# A minibinder for an aphid THAP domain

The target was a THAP-type domain-containing protein from Aphidinae, possibly a single domain of it: MPSTKCSVLGCTSKEKKHVFPNTDGDYKIWLECCNNEKLFKMDKSLVRKRYAVCHIHFDKSCESPGTSKLKKCSLPTLNLSKSNNTIKY

The starting design was a minibinder of 90 residues: NSHLQLSELIRLVRKIIVKNRGASKSEVRKKFRKLVKKHPSMLSLVGKSREFHFYLVKNNMRQHGLSDKVSDKKIKEFVDVFISVLKELN

Backbone model:
């Protein structure tokens, strides 16, 4: 089974990864949150197959009570790049 | 000196929208200008879509039990003001 890669650049977390949502609207928002430029150019089905978002990128309030499952409509908002972008240093 | 995470930036925007839900666009624009000047890292959001802002604000409202405080129409209206402020100050 191929391992999925975290969509947040620079992420080295070993925690559970969450697949991108299938709904086009939610999918696009996750892409914008992660701000990983190469994923914007990829086909959605390929991104959903090869990439995911580590649990560390979701606020604790996103978790369903008593589980590590995400609530409906959760968005990744934590531990993202400072500019959500690769910028010249 | 602190760099705010996206979750905190959205929370600050949401607080203004909720607190000023009865205010004019002009009044809210002044609040957003002050907010962005206080937190220049918000300018990193200038390239994000209208949908990005709308859904993140709605998601934050839902997470805080505020889903019924502001209509979707008013949220979209104030999000457009915020986006305009980001473009102005960028």
């Amino acid at each position: 089974m191929p391992s999925t890669k975290c969509s947040v650049l620079g992420c080295t977390s070993k925690e559970k990864k969450h697949v991108f949502p299938n709904t086009d609207g939610d999918y696009k928002i996750w892409l914008e949150c992660c701000n990983n430029e190469k994923l914007f150019k990829m086909d959605k089905s390929l991104v959903r197959k090869r990439y995911a978002v580590c649990h560390i990128h979701f606020d604790k309030s996103c978790e369903s009570p008593g589980t590590s499952k995400l609530k409906k409509c959760s968005l990744p908002t934590l531990n993202l790049s400072k500019s959500n972008n690769t910028i010249k240093y | 000196n602190s760099h705010l995470q996206l979750s905190e930036l959205i929370r600050l925007v949401r607080k203004i929208i909720v607190k000023n839900r009865g205010a004019s666009k002009s009044e809210v624009r002044k609040k957003f200008r002050k907010l962005v000047k206080k937190h220049p890292s918000m300018l990193s959001l200038v390239g994000k879509s209208r949908e990005f802002h709308f859904y993140l604000v709605k998601n934050n409202m839902r997470q805080h039990g505020l889903s019924d405080k502001v209509s979707d129409k008013k949220i979209k209206e104030f999000v457009d003001v915020f986006i305009s402020v980001l473009k102005e100050l960028n």

The site combined a target helix bearing D26, I29, E32 and C33 with a long target loop running from C73 to K82. The binder's helix 4 lay across both, the loop before it reached target E32 and N35, and its N-terminus and first helix followed target residues 77 to 82.

Every structure here, and every effect of a mutation, was predicted by computer rather than measured. Each design was made from, and compared with, the best so far, called the template.

## Helix 4 and the target's cysteines

The first design, R62M, was predicted to be neutral, and the starting design remained the template. Arginine at this helix 4 position only grazed target C73, as did methionine. With so little contact, the loss of charge apparently mattered little.

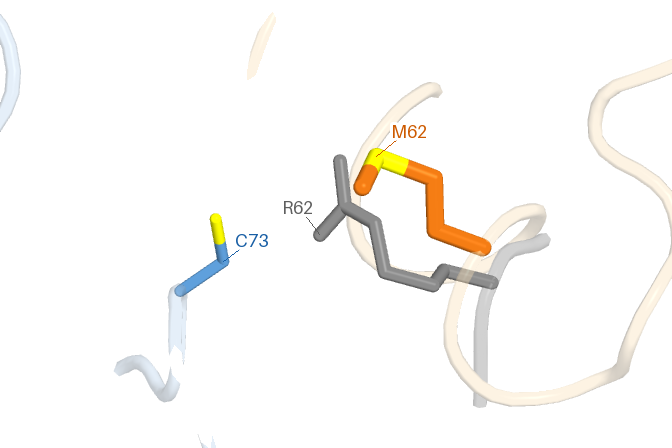
R62M near target C73, with the old side chain in gray, the new one in orange and target residues in blue, as in all the close-ups. Throughout, dashed lines are the polar contacts of just the one model drawn; the text follows the consensus of the predictions, so the two can differ.

F52L ranked lower. The phenylalanine, also in helix 4, had rested against target E32 and C33, and with leucine the binder could not be placed reliably. Leucine is hydrophobic too, so the size or flat shape of the ring probably counted.

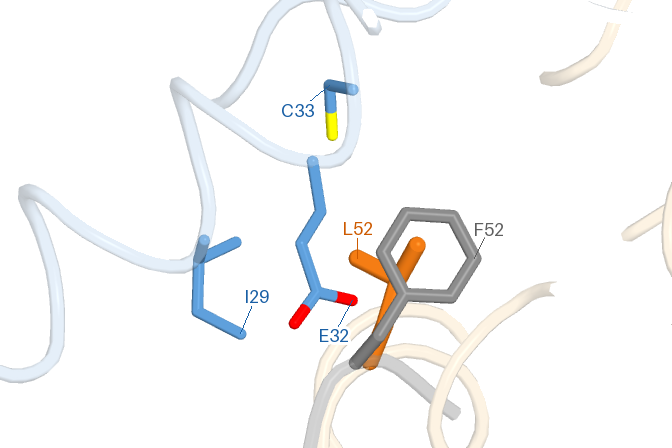
F52L with target I29, E32 and C33.

When F52Y was combined with L56F, the modelled interface deteriorated. L56, one turn beyond F52, had lain between target C33 and L75. Both mutations added bulk beside that cysteine and may have crowded it, but the binder's position became uncertain and neither could be blamed individually.

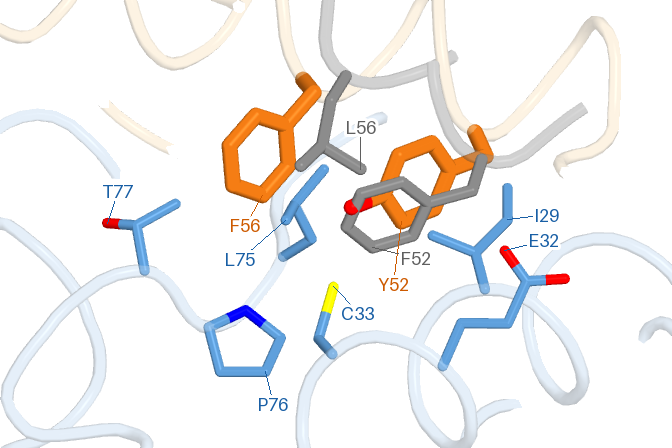
F52Y and L56F with target I29, E32, C33, L75, P76 and T77.

## Around the hydrophobic patch

The pair S7D and K48V was predicted to be deleterious. S7 in helix 1 had shared a backbone hydrogen bond with target T77, while K48, in the loop before helix 4, had bonded to target N35 and the backbone of target E32. Valine cannot offer side-chain hydrogen bonds, and aspartate added a charge near the target loop. Either could have contributed, and no dependable model of the complex emerged.

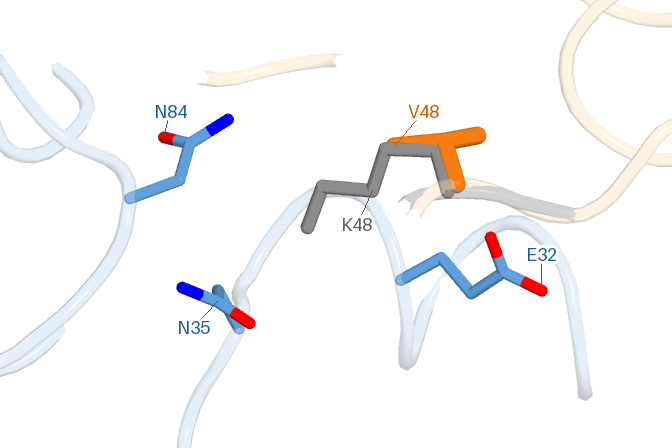
K48V, laid onto the template's pose, with target E32, N35 and N84.

E51Q with R62Q left the ranking essentially unchanged. Within helix 4, Q51 lay more fully against target I29 than the glutamate had, while Q62 gave up the faint contact with target C73. These small changes at the rim brought no net gain.

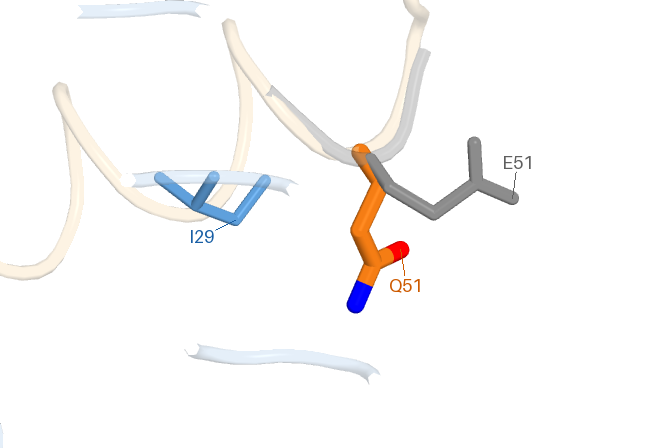
E51Q beside target I29.

E51R was also predicted to be neutral, so the template stayed as it was. The arginine leaned on target I29 but brought its positive charge near target K28. Contact and repulsion may have cancelled, although the similar result with glutamine suggested a simply tolerant position.

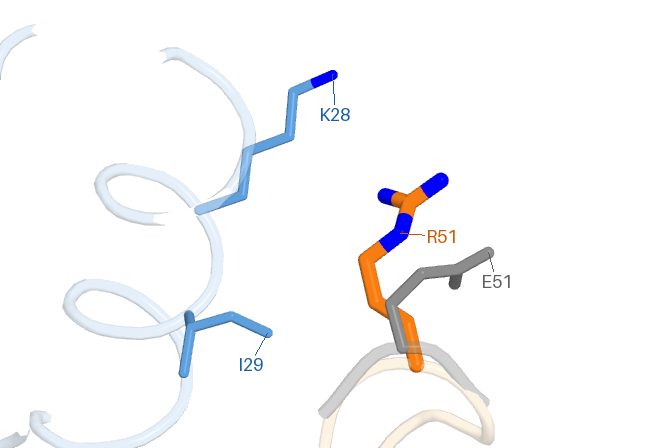
E51R with target K28 and I29.

A design carrying L6T and L56N ranked lower. L6, in helix 1, had nestled against target T77 and L80, and L56 against target C33 and L75. Smaller, polar side chains removed hydrophobic surface from both parts of the interface at once, plausibly explaining why the binder no longer settled in a well-defined position.

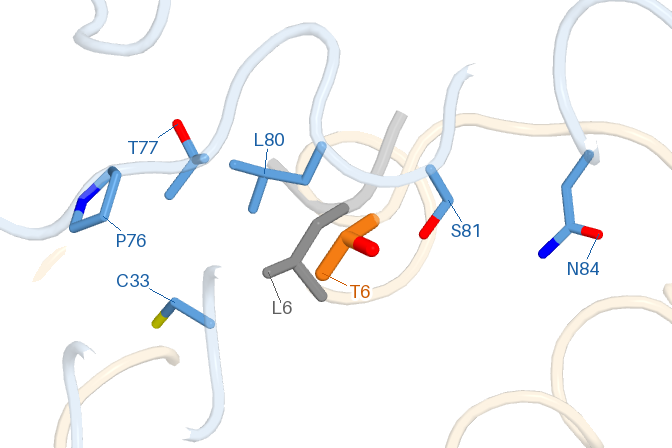
L6T with target C33, P76, T77, L80, S81 and N84.

## The target helix and the binder's N-terminus

With Y55R, the modelled interface improved greatly, and this design became the template. The tyrosine in helix 4 had rested on target I29. Arginine kept that contact and added a salt bridge to target D26, while binder E51 also settled against the isoleucine. Arginine seemed suited to this spot because its hydrocarbon stem can cover a nonpolar neighbour while its charged tip reaches an acid.

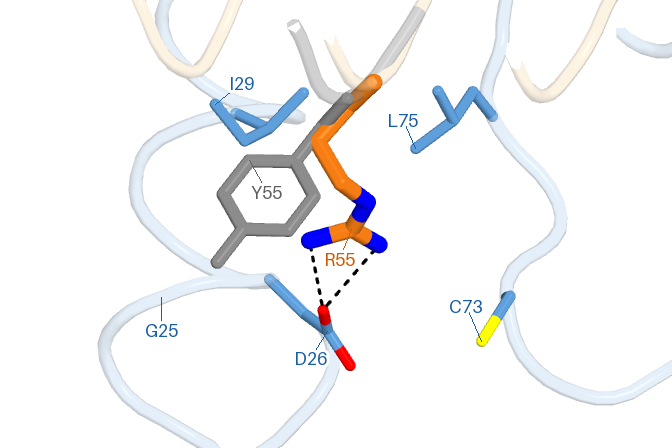
Y55R with target G25, D26, I29, C73 and L75.

S7A and N20Q, both in helix 1, together ranked far higher and were carried forward. A7 touched target T77 and shared a backbone bond with it just as serine had, and neither residue at position 20 had a lasting contact with the target. The gains lay elsewhere: binder H3 met target N79, and binder L4 lay against target L80 and formed a backbone hydrogen bond with it. The local contacts did not explain this closer pairing, or show which mutation caused it.

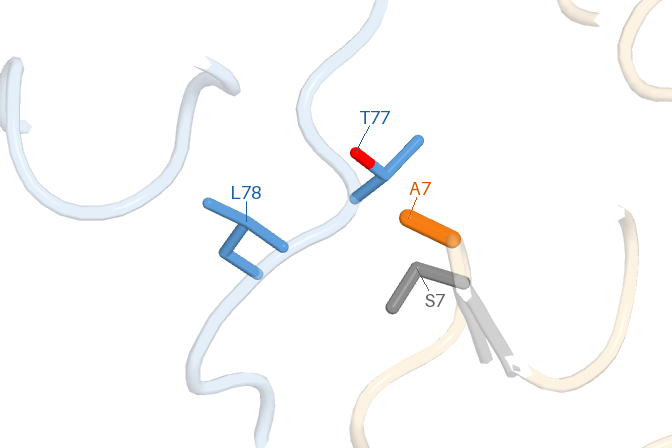
S7A with target T77 and L78.

Q5E with L56A was predicted to be strongly deleterious. In the N-terminal loop, glutamate kept Q5's hydrogen bond to the backbone of target N79 and touched target L78, but lost the bond to the asparagine's side chain. In helix 4, alanine scarcely reached target L75. The binder shifted and the new H3 and L4 contacts disappeared, a loss that could have begun at either site.

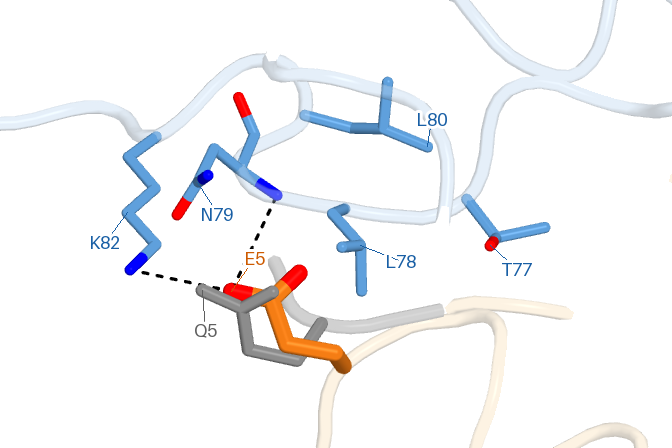
Q5E with target T77, L78, N79, L80 and K82.

The reversion R55Y ranked far lower. Tyrosine lay against target I29 and L75 but could not form the salt bridge with target D26. Position 55 had now been changed alone in both directions, and both results suggested that the charge pair was worth more than aromatic contact.

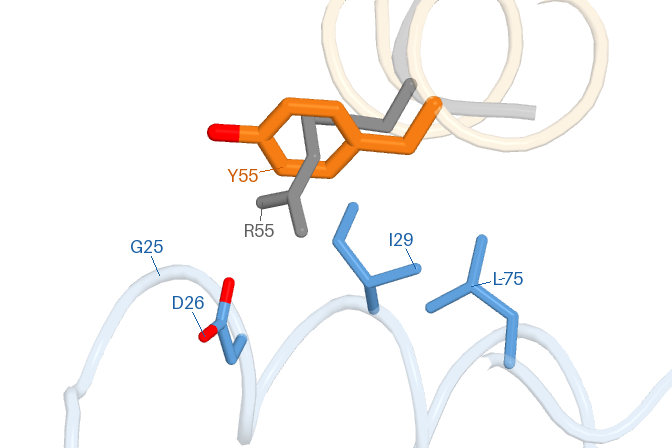
R55Y with target G25, D26, I29 and L75.

## Side chains facing target C33 and L75

L6K caused the modelled interface to deteriorate sharply. In the template, the leucine sat among target C33, T77 and L80, with its backbone bonded to the threonine. With lysine, no reliable placement was found. A charged group is costly to bury among such neighbours, and the earlier design containing L6T was also consistent with a need for a nonpolar residue here.

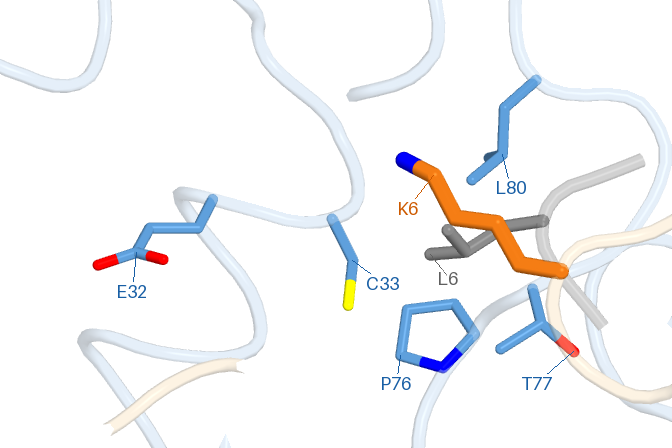
L6K with target E32, C33, P76, T77 and L80.

The combination of F52I and L56S ranked far lower. It removed the ring from target E32 and C33 and replaced the leucine against target L75 with a small polar group. The binding geometry became uncertain, probably because helix 4 had lost much of its hydrophobic face, though each mutation's share was unknown.

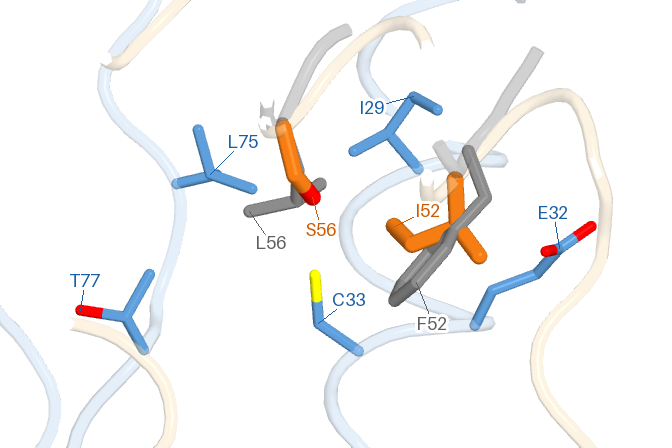
F52I and L56S with target I29, E32, C33, L75 and T77.

For H3E with L56V, the predicted effect was strongly deleterious. Valine still reached target L75, but glutamate in the N-terminal loop lost the histidine's contact with target N79 and only brushed target K82. Binder L4 also came away from target L80. The visible damage was thus at the N-terminus, although the shorter valine may have contributed.

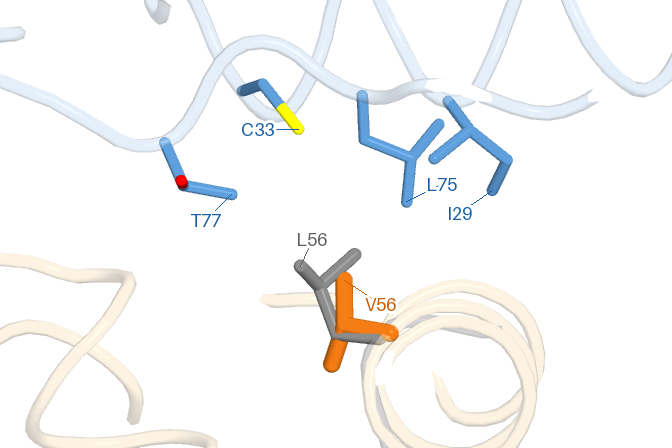
L56V with target I29, C33, L75 and T77.

A7S with N59Q ranked higher and became the template. In helix 4, glutamine kept the asparagine's contact with target L75 and added a hydrogen bond to its backbone, presumably through its extra reach. The restored S7 retained the backbone bond to target T77 without otherwise resting on it. Binder R55 left target I29 but kept its salt bridge. The new bond was a plausible source of the gain, though N59Q was never tested alone.

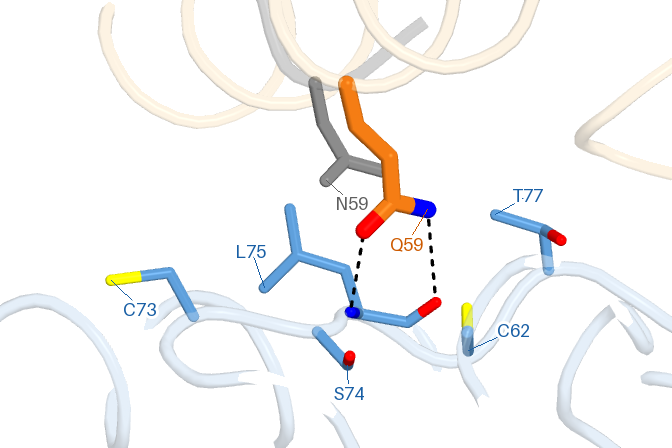
N59Q with target C62, C73, S74, L75 and T77.

Under F52H and Q63N, both in helix 4, the modelled interface deteriorated markedly. The phenylalanine had covered target I29, E32 and C33, whereas histidine engaged only the glutamate, albeit with a hydrogen bond. N63 kept the glutamine's bond to target S61 and lay against it. The binder shifted, gaining contacts at L6, S7 and R55 but losing others at S2, H3 and L4. Reduced hydrophobic cover at position 52 was the likelier cause, in keeping with F52L, but this pair did not isolate it.

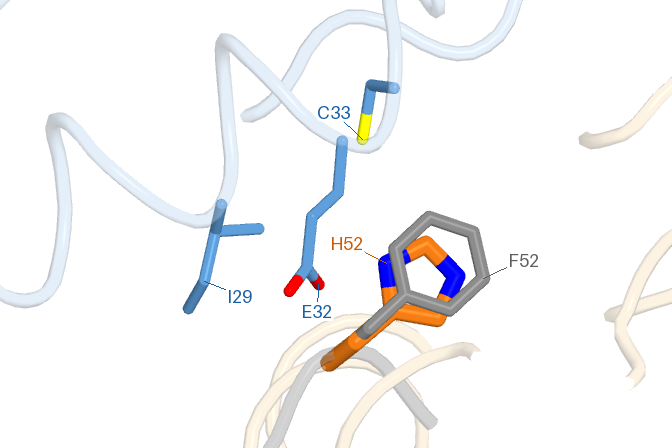
F52H with target I29, E32 and C33.

## The binder's loops

Q5R was predicted to be strongly deleterious. The glutamine had bonded to both the backbone and the side chain of target N79, which arginine hardly reached. Binder S2 also lost its hydrogen bond to target K82, H3 its contact with target N79, and L4 its backbone bond to target L80. The neutral amide, able to donate and accept hydrogen bonds, seemed to hold the whole segment in place. Neither charged replacement had reproduced its bonding.

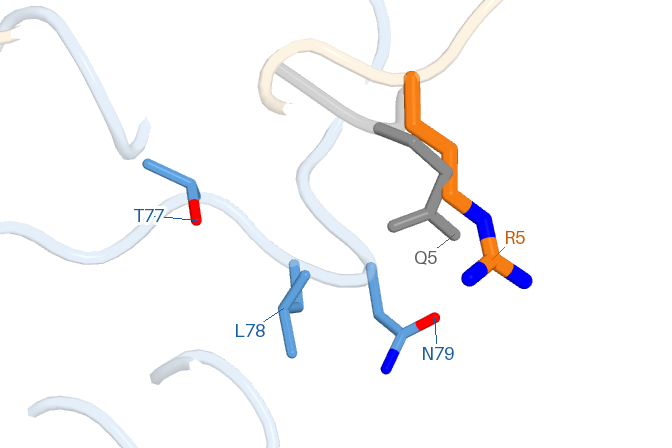
Q5R with target T77, L78 and N79.

The design with S2G and S7V ranked lower. Valine kept the backbone bond to target T77 and lay against target T77 and L78, and binder L6 regained target C33. Glycine, however, lost the serine's bond to target K82, and the H3 and L4 contacts went too. Added contact in helix 1 apparently did not make up for a looser N-terminus, whichever mutation had loosened it.

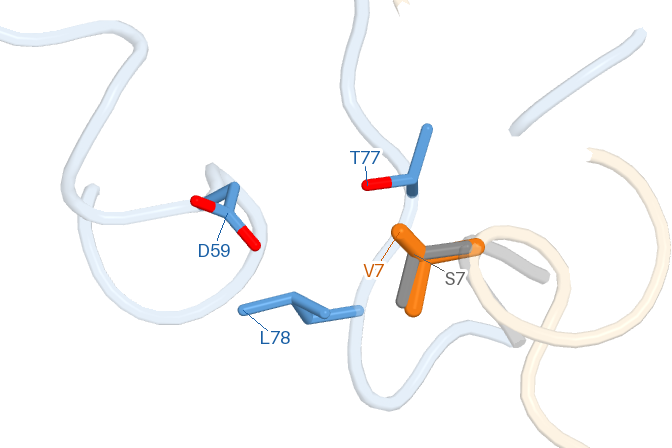
S7V with target D59, T77 and L78.

K48S was predicted to be deleterious. Serine was probably too short to replace the lysine's hydrogen bonds to target N35 and the backbone of target E32, and it made no persistent contact. The distant bond between binder S2 and target K82 was also lost. As the design containing K48V had hinted, this position appeared to need a long hydrogen-bond donor.

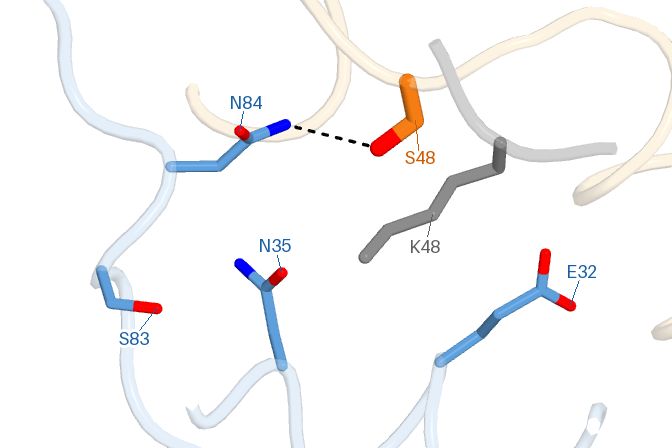
K48S with target E32, N35, S83 and N84.

## The interface as a whole

The best design was the template produced by A7S and N59Q: NSHLQLSELIRLVRKIIVKQRGASKSEVRKKFRKLVKKHPSMLSLVGKSREFHFRLVKQNMRQHGLSDKVSDKKIKEFVDVFISVLKELN

It differed from the start by N20Q, Y55R and N59Q, position 7 having returned to serine. It ranked far higher than the starting design, and its interface was predicted with confidence.

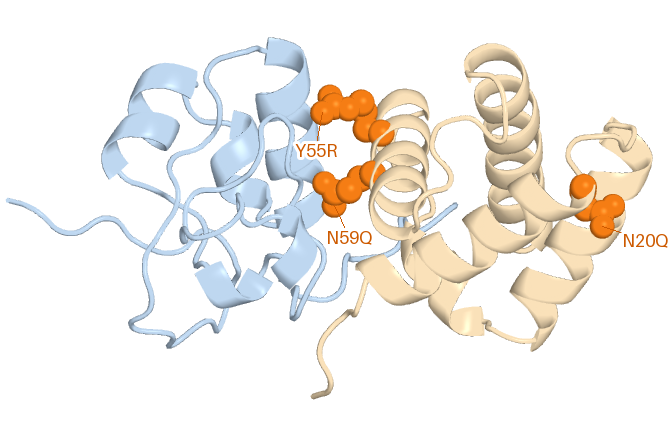
The final complex, with the target in pale blue, the binder in pale orange and the side chains that differ from the start as orange spheres.

The predictions favored a hydrophobic centre, with binder F52 over target I29, E32 and C33, L56 against target C33 and L75, and L6 against target T77 and L80. Every design that altered one of these ranked lower, although L56 was only ever changed alongside another residue.

Around that centre they favored long polar side chains with specific partners: arginine at binder position 55 for target D26, lysine at 48 for target E32 and N35, and probably glutamine at 59 for the backbone of target L75. They also favored an N-terminus closely paired with the target loop, through backbone bonds from binder L4, L6 and S7 and hydrogen bonds from Q5 to target N79. Binder positions 51 and 62 tolerated the changes tried, and the contribution of Q20 remained unresolved.

On these predictions, the changes to avoid were reshaping the ring at binder position 52, placing charge at 5 or 6, shortening 48, giving up the salt bridge at 55, and trading the N-terminal pairing for extra contact elsewhere.